# Mutating a nanobody against a Bacteroidota acylphosphatase

The target is an acylphosphatase from Bacteroidota.

Target sequence: MLRHYNITVKGRVQGVAFRFNAQAEASKLDLTGYVKNLADGDVYIEAEGDEEKINKFINWCYVGPRLAQVQEVIAEESETKGFQTFELKR

Starting nanobody sequence: QVQLQESGGGLVQAGGSLRLSCAASGSITDDDVMGWYRQAPGKQREFVAISYLDDDKSAGSVKGRFTISRDNAKNTVYLQMNSLEPEDTAVYYCNVVYNFRRYWGQGTQVTVSA

Structure prediction before any mutation:
Amino acid sequence: MLRHYNITVKGRVQGVAFRFNAQAEASKLDLTGYVKNLADGDVYIEAEGDEEKINKFINWCYVGPRLAQVQEVIAEESETKGFQTFELKR
Amino acid sequence: QVQLQESGGGLVQAGGSLRLSCAASGSITDDDVMGWYRQAPGKQREFVAISYLDDDKSAGSVKGRFTISRDNAKNTVYLQMNSLEPEDTAVYYCNVVYNFRRYWGQGTQVTVSA
């Protein structure tokens, strides 16, 4: 069943290849959506796909790539938007 | 609902070691994210270490000194703290991410004297 989550990742998460690795992880899990840096230093993600795979993706976000230091992950379910790919946004 | 109980805190001289334990109520597997955070007086809670699947990571400020480990058969995660410094003085909190939610323990005090 297709589900949609809005995900905010807080911590030392910009400038550590978070977006590149998030795109790779989401693609491996067959998720669509996007990842972007926010002006306040957070990383923001919208992810759509199978709920079990979104759960694995959210767990990955708590860890992040090697250089990231994740302080908090906030995940909220929302309505689907029908993303076609998983995009790395600026 | 997961309940977490930390133990192993206390007073130690600089250069010493402590091992923190965190016992969870219920079955914990490698698919569960487990971690340690700390909060020093007057500061915000900060990341210390995290374990997920075969990946373990620690904060830069404790890298090489602190090691996270887990014993899933005992539903327990550990934090081995070596070469302790006064700046490591804080309340240490265990946490687990289970079913989209993060659960926290009550914390255990670690005090490092000069």

All structures and binding changes are computational predictions, unconfirmed by measurement.

## Design 1

Mutating the binder's tyrosine 52 to histidine and valine 97 to isoleucine is predicted to worsen binding relative to the starting nanobody, the initial reference. In the reference, Tyr52 in CDR2 lies against target Asn59, Trp60 and Val63, and Val97 in CDR3 meets target Tyr62. The variant cannot be placed reliably, so contacts do not explain the loss.

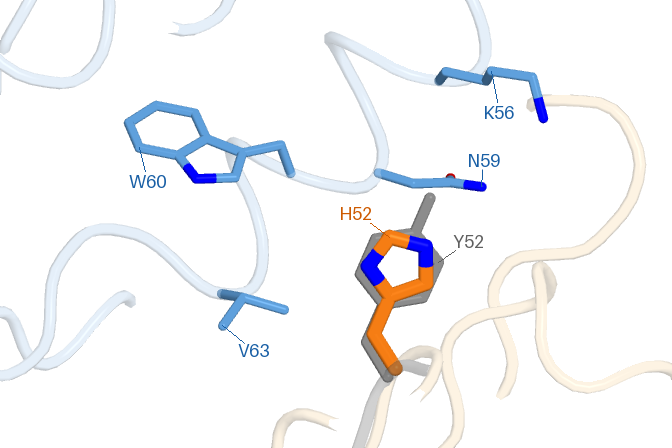
Tyrosine 52 to histidine, with the old side chain gray, the new one orange, and target Lys56, Asn59, Trp60 and Val63 blue. The close-ups each come from a single predicted structure, whose polar contacts are dashed; the text counts only contacts that most of the models share.

## Design 2

The binder bearing tyrosine 52 to leucine and phenylalanine 100 to tryptophan is predicted to engage the target less tightly than the reference does. Phe100 in CDR3 nestles among target Tyr5, Glu51, Asn55 and Ile58. A larger indole may crowd this patch, but the pose is uncertain and neither mutation is isolated.

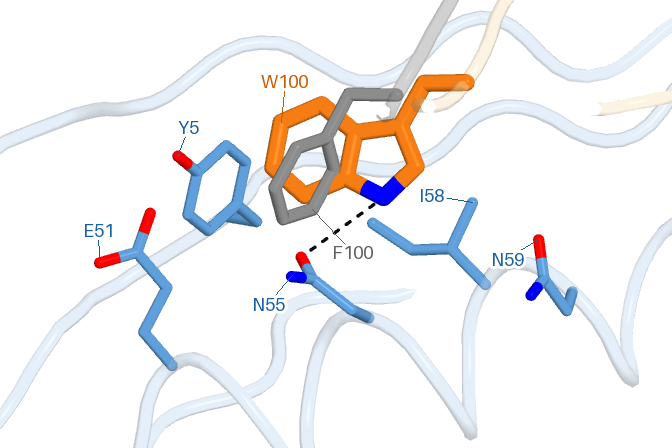
Phenylalanine 100 to tryptophan beside target Tyr5, Glu51, Asn55 and Ile58.

## Design 3

Applied to the reference, valine 33 to threonine and tyrosine 52 to aspartate disfavor predicted binding. Val33 in CDR1 and Tyr52 both rest on target Asn59. Their more polar replacements may be costlier to bury, although no dependable pose emerges to test this.

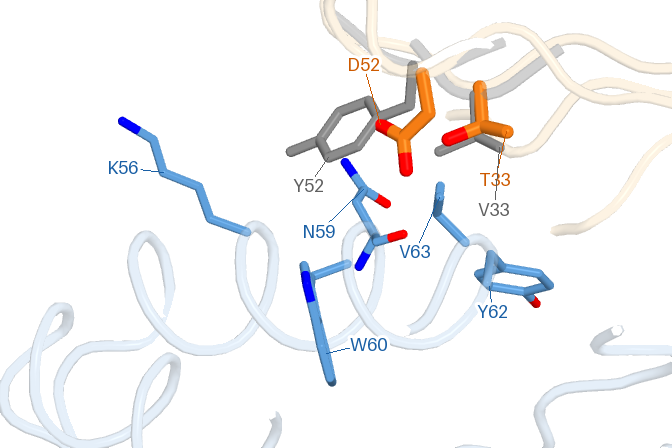
Tyrosine 52 to aspartate and valine 33 to threonine, overlaid on the reference pose near target Asn59, Trp60 and Val63.

## Design 4

Upon mutation of tyrosine 52 to glutamate, lysine 57 to glycine and phenylalanine 100 to arginine, the complex is expected to form less readily. Lys57 in CDR2 hydrogen-bonds to the backbone of target Val63, Pro65 and Ala68. Glycine removes that side chain, while charges replace both aromatic rings. Any of these could contribute, and the binding geometry is unresolved.

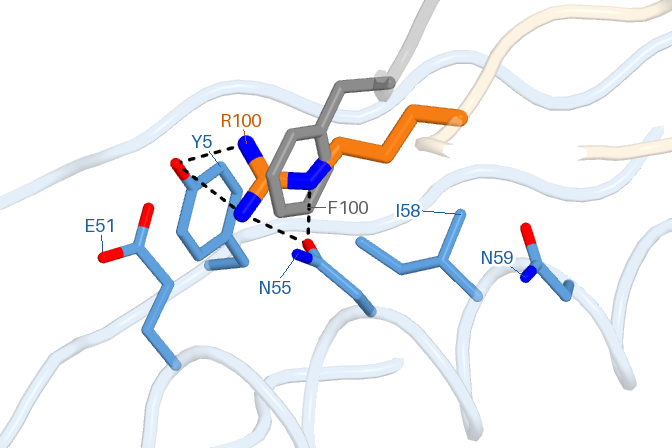
Phenylalanine 100 to arginine beside target Tyr5, Glu51, Asn55 and Ile58.

## Design 5

Tyrosine 52 to tryptophan with phenylalanine 100 to methionine amounts to a predicted improvement and becomes the reference. Trp52 retains the packing against target Asn59, Trp60 and Val63. Met100 keeps target Tyr5, Asn55 and Ile58, though not Glu51 in this model. The broader ring or the flexible nonpolar chain may fit more closely.

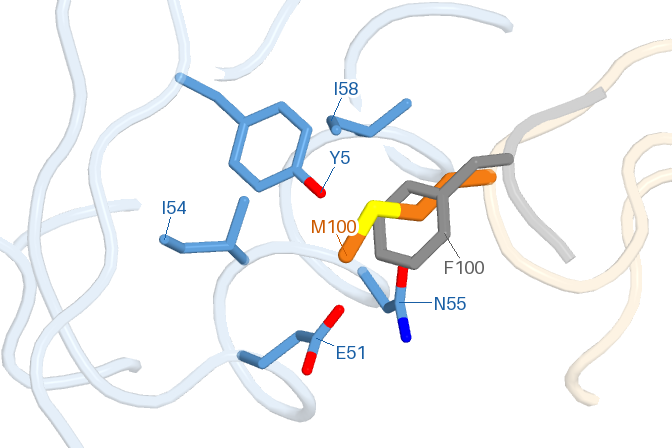
Phenylalanine 100 to methionine beside target Tyr5, Ile54, Asn55 and Ile58.

## Design 6

For aspartate 55 to valine and aspartate 56 to leucine in CDR2, the computed call is better, and both carry forward. Binder position 55 only grazes target Val63 before and after, position 56 has no lasting contact, and Lys57 stops packing against target Val63. Contacts do not explain the gain; removing negative charge may help.

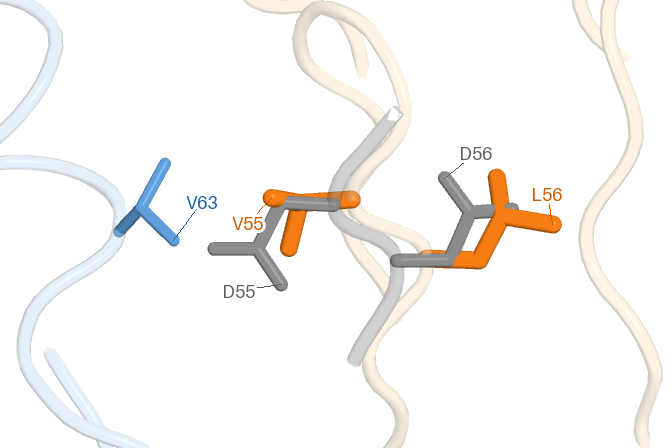
Aspartate 55 to valine and aspartate 56 to leucine, with target Val63.

## Design 7

With aspartate 32 to glutamate and valine 97 to alanine, the modelled binder holds the target less tightly than the reference does. Position 32 in CDR1 makes no stable contact either way. Ala97 still meets target Tyr62, but its smaller side chain may cover the ring less well. The Met100 backbone gains a hydrogen bond to target Asn55, while framework Tyr37 loses its bond to the target Val70 backbone.

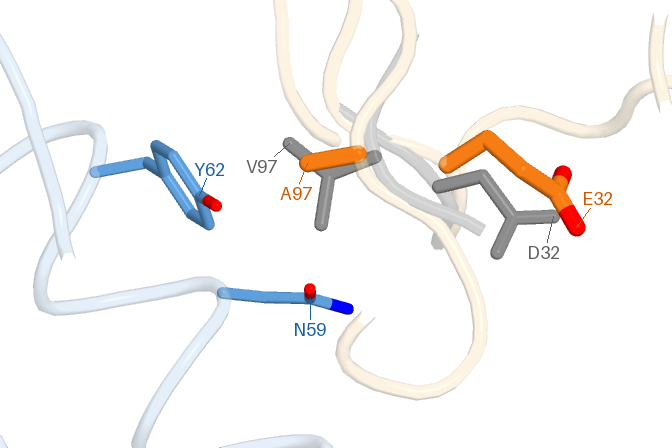
Valine 97 to alanine and aspartate 32 to glutamate, with target Asn59 and Tyr62.

## Design 8

Introducing isoleucine 50 to valine and lysine 57 to valine into CDR2 strongly disfavors predicted binding. The shorter Val50 keeps target Val63 but loses Tyr62. Val57 merely brushes target Arg66 and forfeits the lysine's bonds to the target backbone. Losing this hydrogen-bond donor is a plausible cause, though reduced packing may also matter.

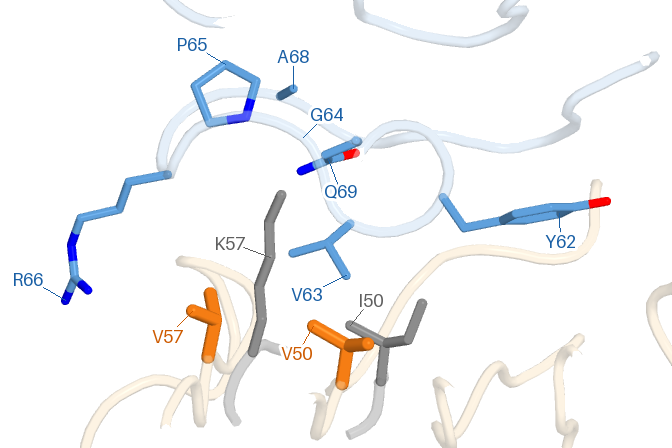
Lysine 57 to valine and isoleucine 50 to valine beside target Tyr62, Val63, Pro65, Arg66 and Ala68.

## Design 9

Upon mutation of aspartate 30 to serine, aspartate 31 to glutamate and arginine 101 to valine, the complex is predicted to form more readily, giving a new reference. Glu31 in CDR1 preserves the aspartate's main-chain hydrogen bond to target Asn59, and binder positions 30 and 101 remain without persistent contacts. Lys57 regains packing against target Val63, so the benefit may be indirect.

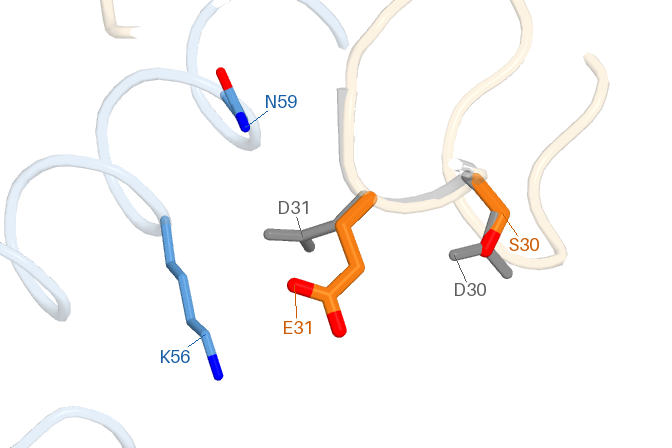
Aspartate 31 to glutamate and aspartate 30 to serine, with target Lys56 and Asn59.

## Design 10

Alanine 59 to threonine with arginine 102 to tyrosine is a large predicted setback. In the reference, Ala59 in CDR2 skims target Gln69, while Arg102 in CDR3 lies against target Tyr62 and bonds to the Gln71 backbone. The variant has no trustworthy placement, leaving the cause open.

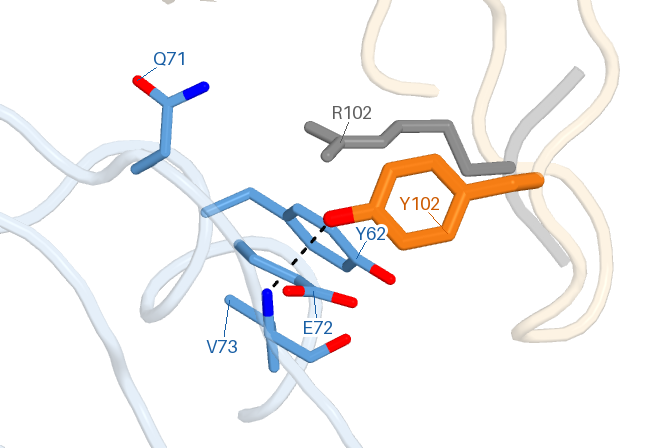
Arginine 102 to tyrosine beside target Tyr62, Gln71, Glu72 and Val73.

## Design 11

For isoleucine 50 to proline, lysine 57 to methionine and valine 97 to leucine, the computed call is far worse. Ile50 and Val97 both contact target Tyr62 in the reference. Proline could distort the binder's strand, and methionine cannot donate the lysine's hydrogen bonds. Without a reliable pose, both explanations remain inferences.

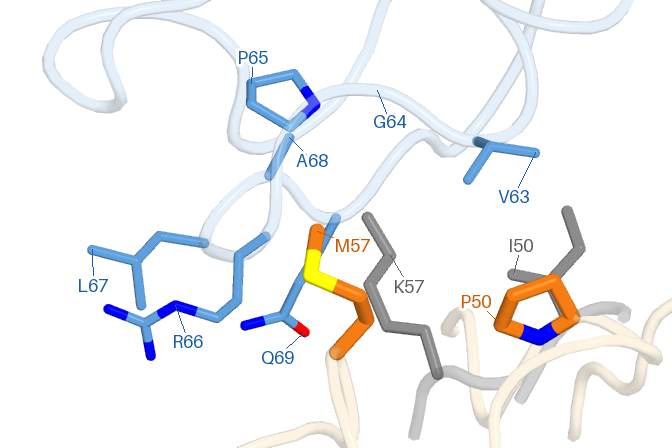
Lysine 57 to methionine and isoleucine 50 to proline, overlaid on the reference pose near target Val63, Pro65 and Ala68.

## Design 12

The binder bearing valine 33 to proline, tryptophan 52 to leucine and arginine 102 to proline is predicted to engage the target more tightly, and becomes the reference. Pro33 keeps target Asn59 but loses Tyr62, and Leu52 keeps target Asn59 and Val63 but loses Trp60. Pro102 only grazes target Tyr62 and lacks the bond to Gln71.

In the framework, the Gly60 backbone gains a hydrogen bond to target Gln69, while Tyr37 loses its bond to target Val70. Contacts mostly shrink and explain the gain poorly; the prolines may stiffen the loops favorably.

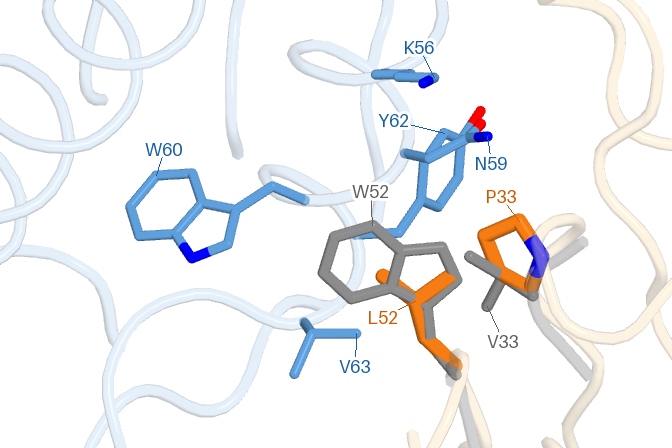
Tryptophan 52 to leucine and valine 33 to proline beside target Asn59, Trp60, Tyr62 and Val63.

## Design 13

Applied to the reference, proline 33 to phenylalanine and leucine 52 to tyrosine strongly disfavor predicted binding. Phe33 adds packing against target Tyr62 and Val63 and a main-chain bond to Asn59. Tyr52 reaches target Trp60 and bonds to the Lys56 backbone. However, binder Glu31 and Gly60 lose their hydrogen bonds, and Ile50 leaves target Tyr62. Together, the rings may displace the surrounding interface.

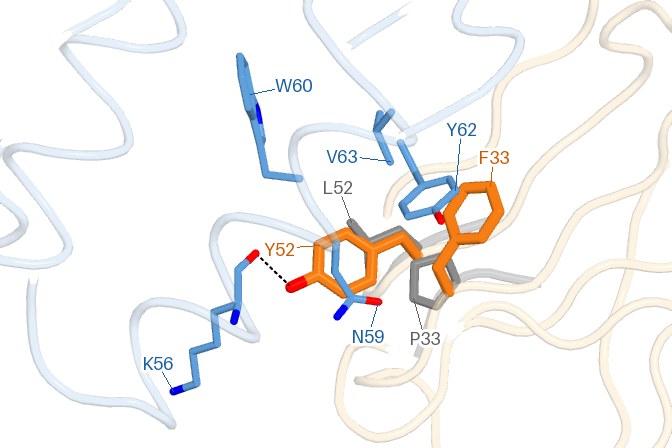
Leucine 52 to tyrosine and proline 33 to phenylalanine beside target Lys56, Asn59, Trp60, Tyr62 and Val63.

## Design 14

Upon mutation of glutamate 31 to asparagine, methionine 100 to asparagine and proline 102 to isoleucine, the complex is expected to form far less readily. Asn31 keeps the main-chain bond to target Asn59, and Ile102 settles against target Tyr62, while Tyr37 loses target Gln71. Met100 in the reference covers target Tyr5, Glu51, Ile54, Asn55 and Ile58. The shorter, polar Asn100 scarcely reaches this largely nonpolar patch, which probably contributes to the loss.

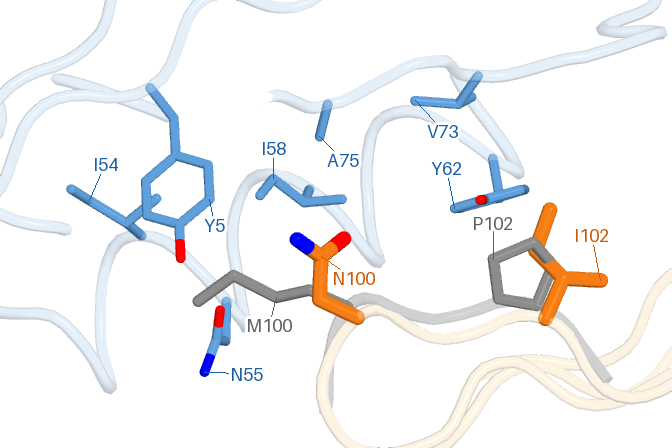
Methionine 100 to asparagine and proline 102 to isoleucine beside target Tyr5, Ile54, Ile58 and Tyr62.

## Design 15

Aspartate 32 to glycine, lysine 57 to arginine and asparagine 99 to arginine add up to a roughly neutral predicted change, so the reference stands. Arg57 still bonds to the target backbone at Val63 and Pro65, exchanging Ala68 for Gly64, which suggests that either long cationic donor suits this site. Binder positions 32 and 99 stay peripheral. Glu31 and Gly60 lose their main-chain bonds, while Met100 gains one to target Asn55.

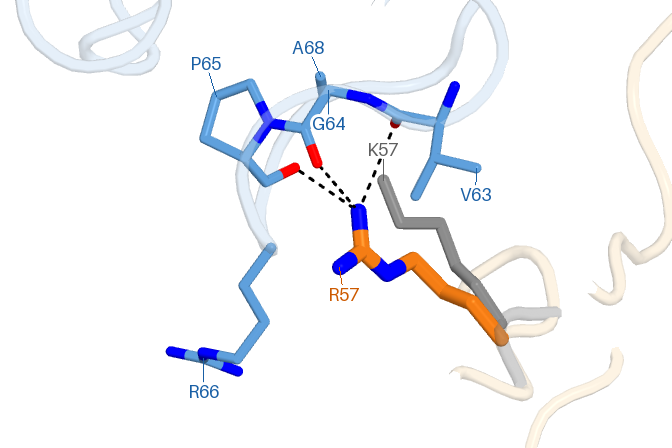
Lysine 57 to arginine beside target Val63, Gly64, Pro65, Arg66 and Ala68.

## Design 16

For isoleucine 50 to leucine and valine 55 to alanine, the computed call is far worse. Leu50 still meets target Tyr62 and Val63, and Ala55 loses only a glancing contact with target Val63. Elsewhere, binder Phe47 and Gly60 lose their hold on target Gln69, and Lys57 no longer lies against target Arg66. Altered branching at position 50 may shift these neighbors, though its effect is not isolated.

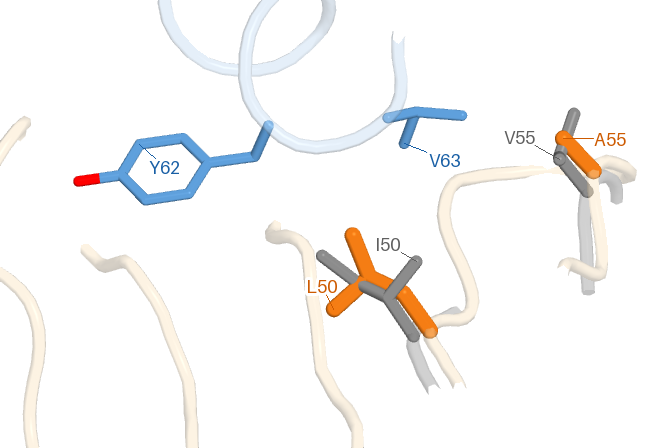
Isoleucine 50 to leucine and valine 55 to alanine, with target Tyr62 and Val63.

## Final design and target preferences

Design 12 is the best overall, with a confidently modelled interface and far better predicted binding than the start. It accumulates the mutations of designs 5, 6, 9 and 12, with Leu52 superseding Trp52.

Final sequence: QVQLQESGGGLVQAGGSLRLSCAASGSITSEDPMGWYRQAPGKQREFVAISLLDVLKSAGSVKGRFTISRDNAKNTVYLQMNSLEPEDTAVYYCNVVYNMVPYWGQGTQVTVSA

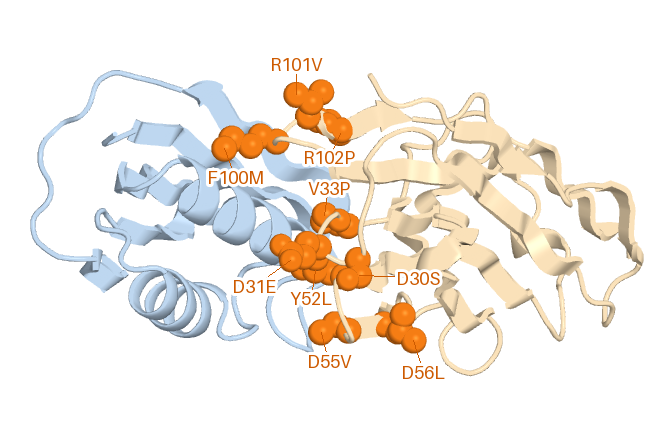
The final complex, with the target pale blue, the binder pale orange and side chains that differ from the start as orange spheres.

The predictions favor lysine or arginine at binder position 57, donating hydrogen bonds to the target backbone around Val63 and Pro65. They favor nonpolar packing from Met100 against target Tyr5, Ile54 and Ile58, and from Ile50 and Val97 around target Tyr62. Binder Pro33, Leu52 and the Glu31 backbone meet target Asn59, while framework Tyr37, Phe47 and Gly60 hold the target strand at Gln69 and Gln71. Uncharged residues at peripheral binder positions 30, 55, 56 and 101 accompany gains.

The models disfavor designs that remove the donor at binder position 57, replace Ile50 or Val97, put acidic residues at 52 or strongly polar ones at 100, or pair aromatic rings at 33 and 52. Because every design combines mutations, these position-by-position preferences remain inferences.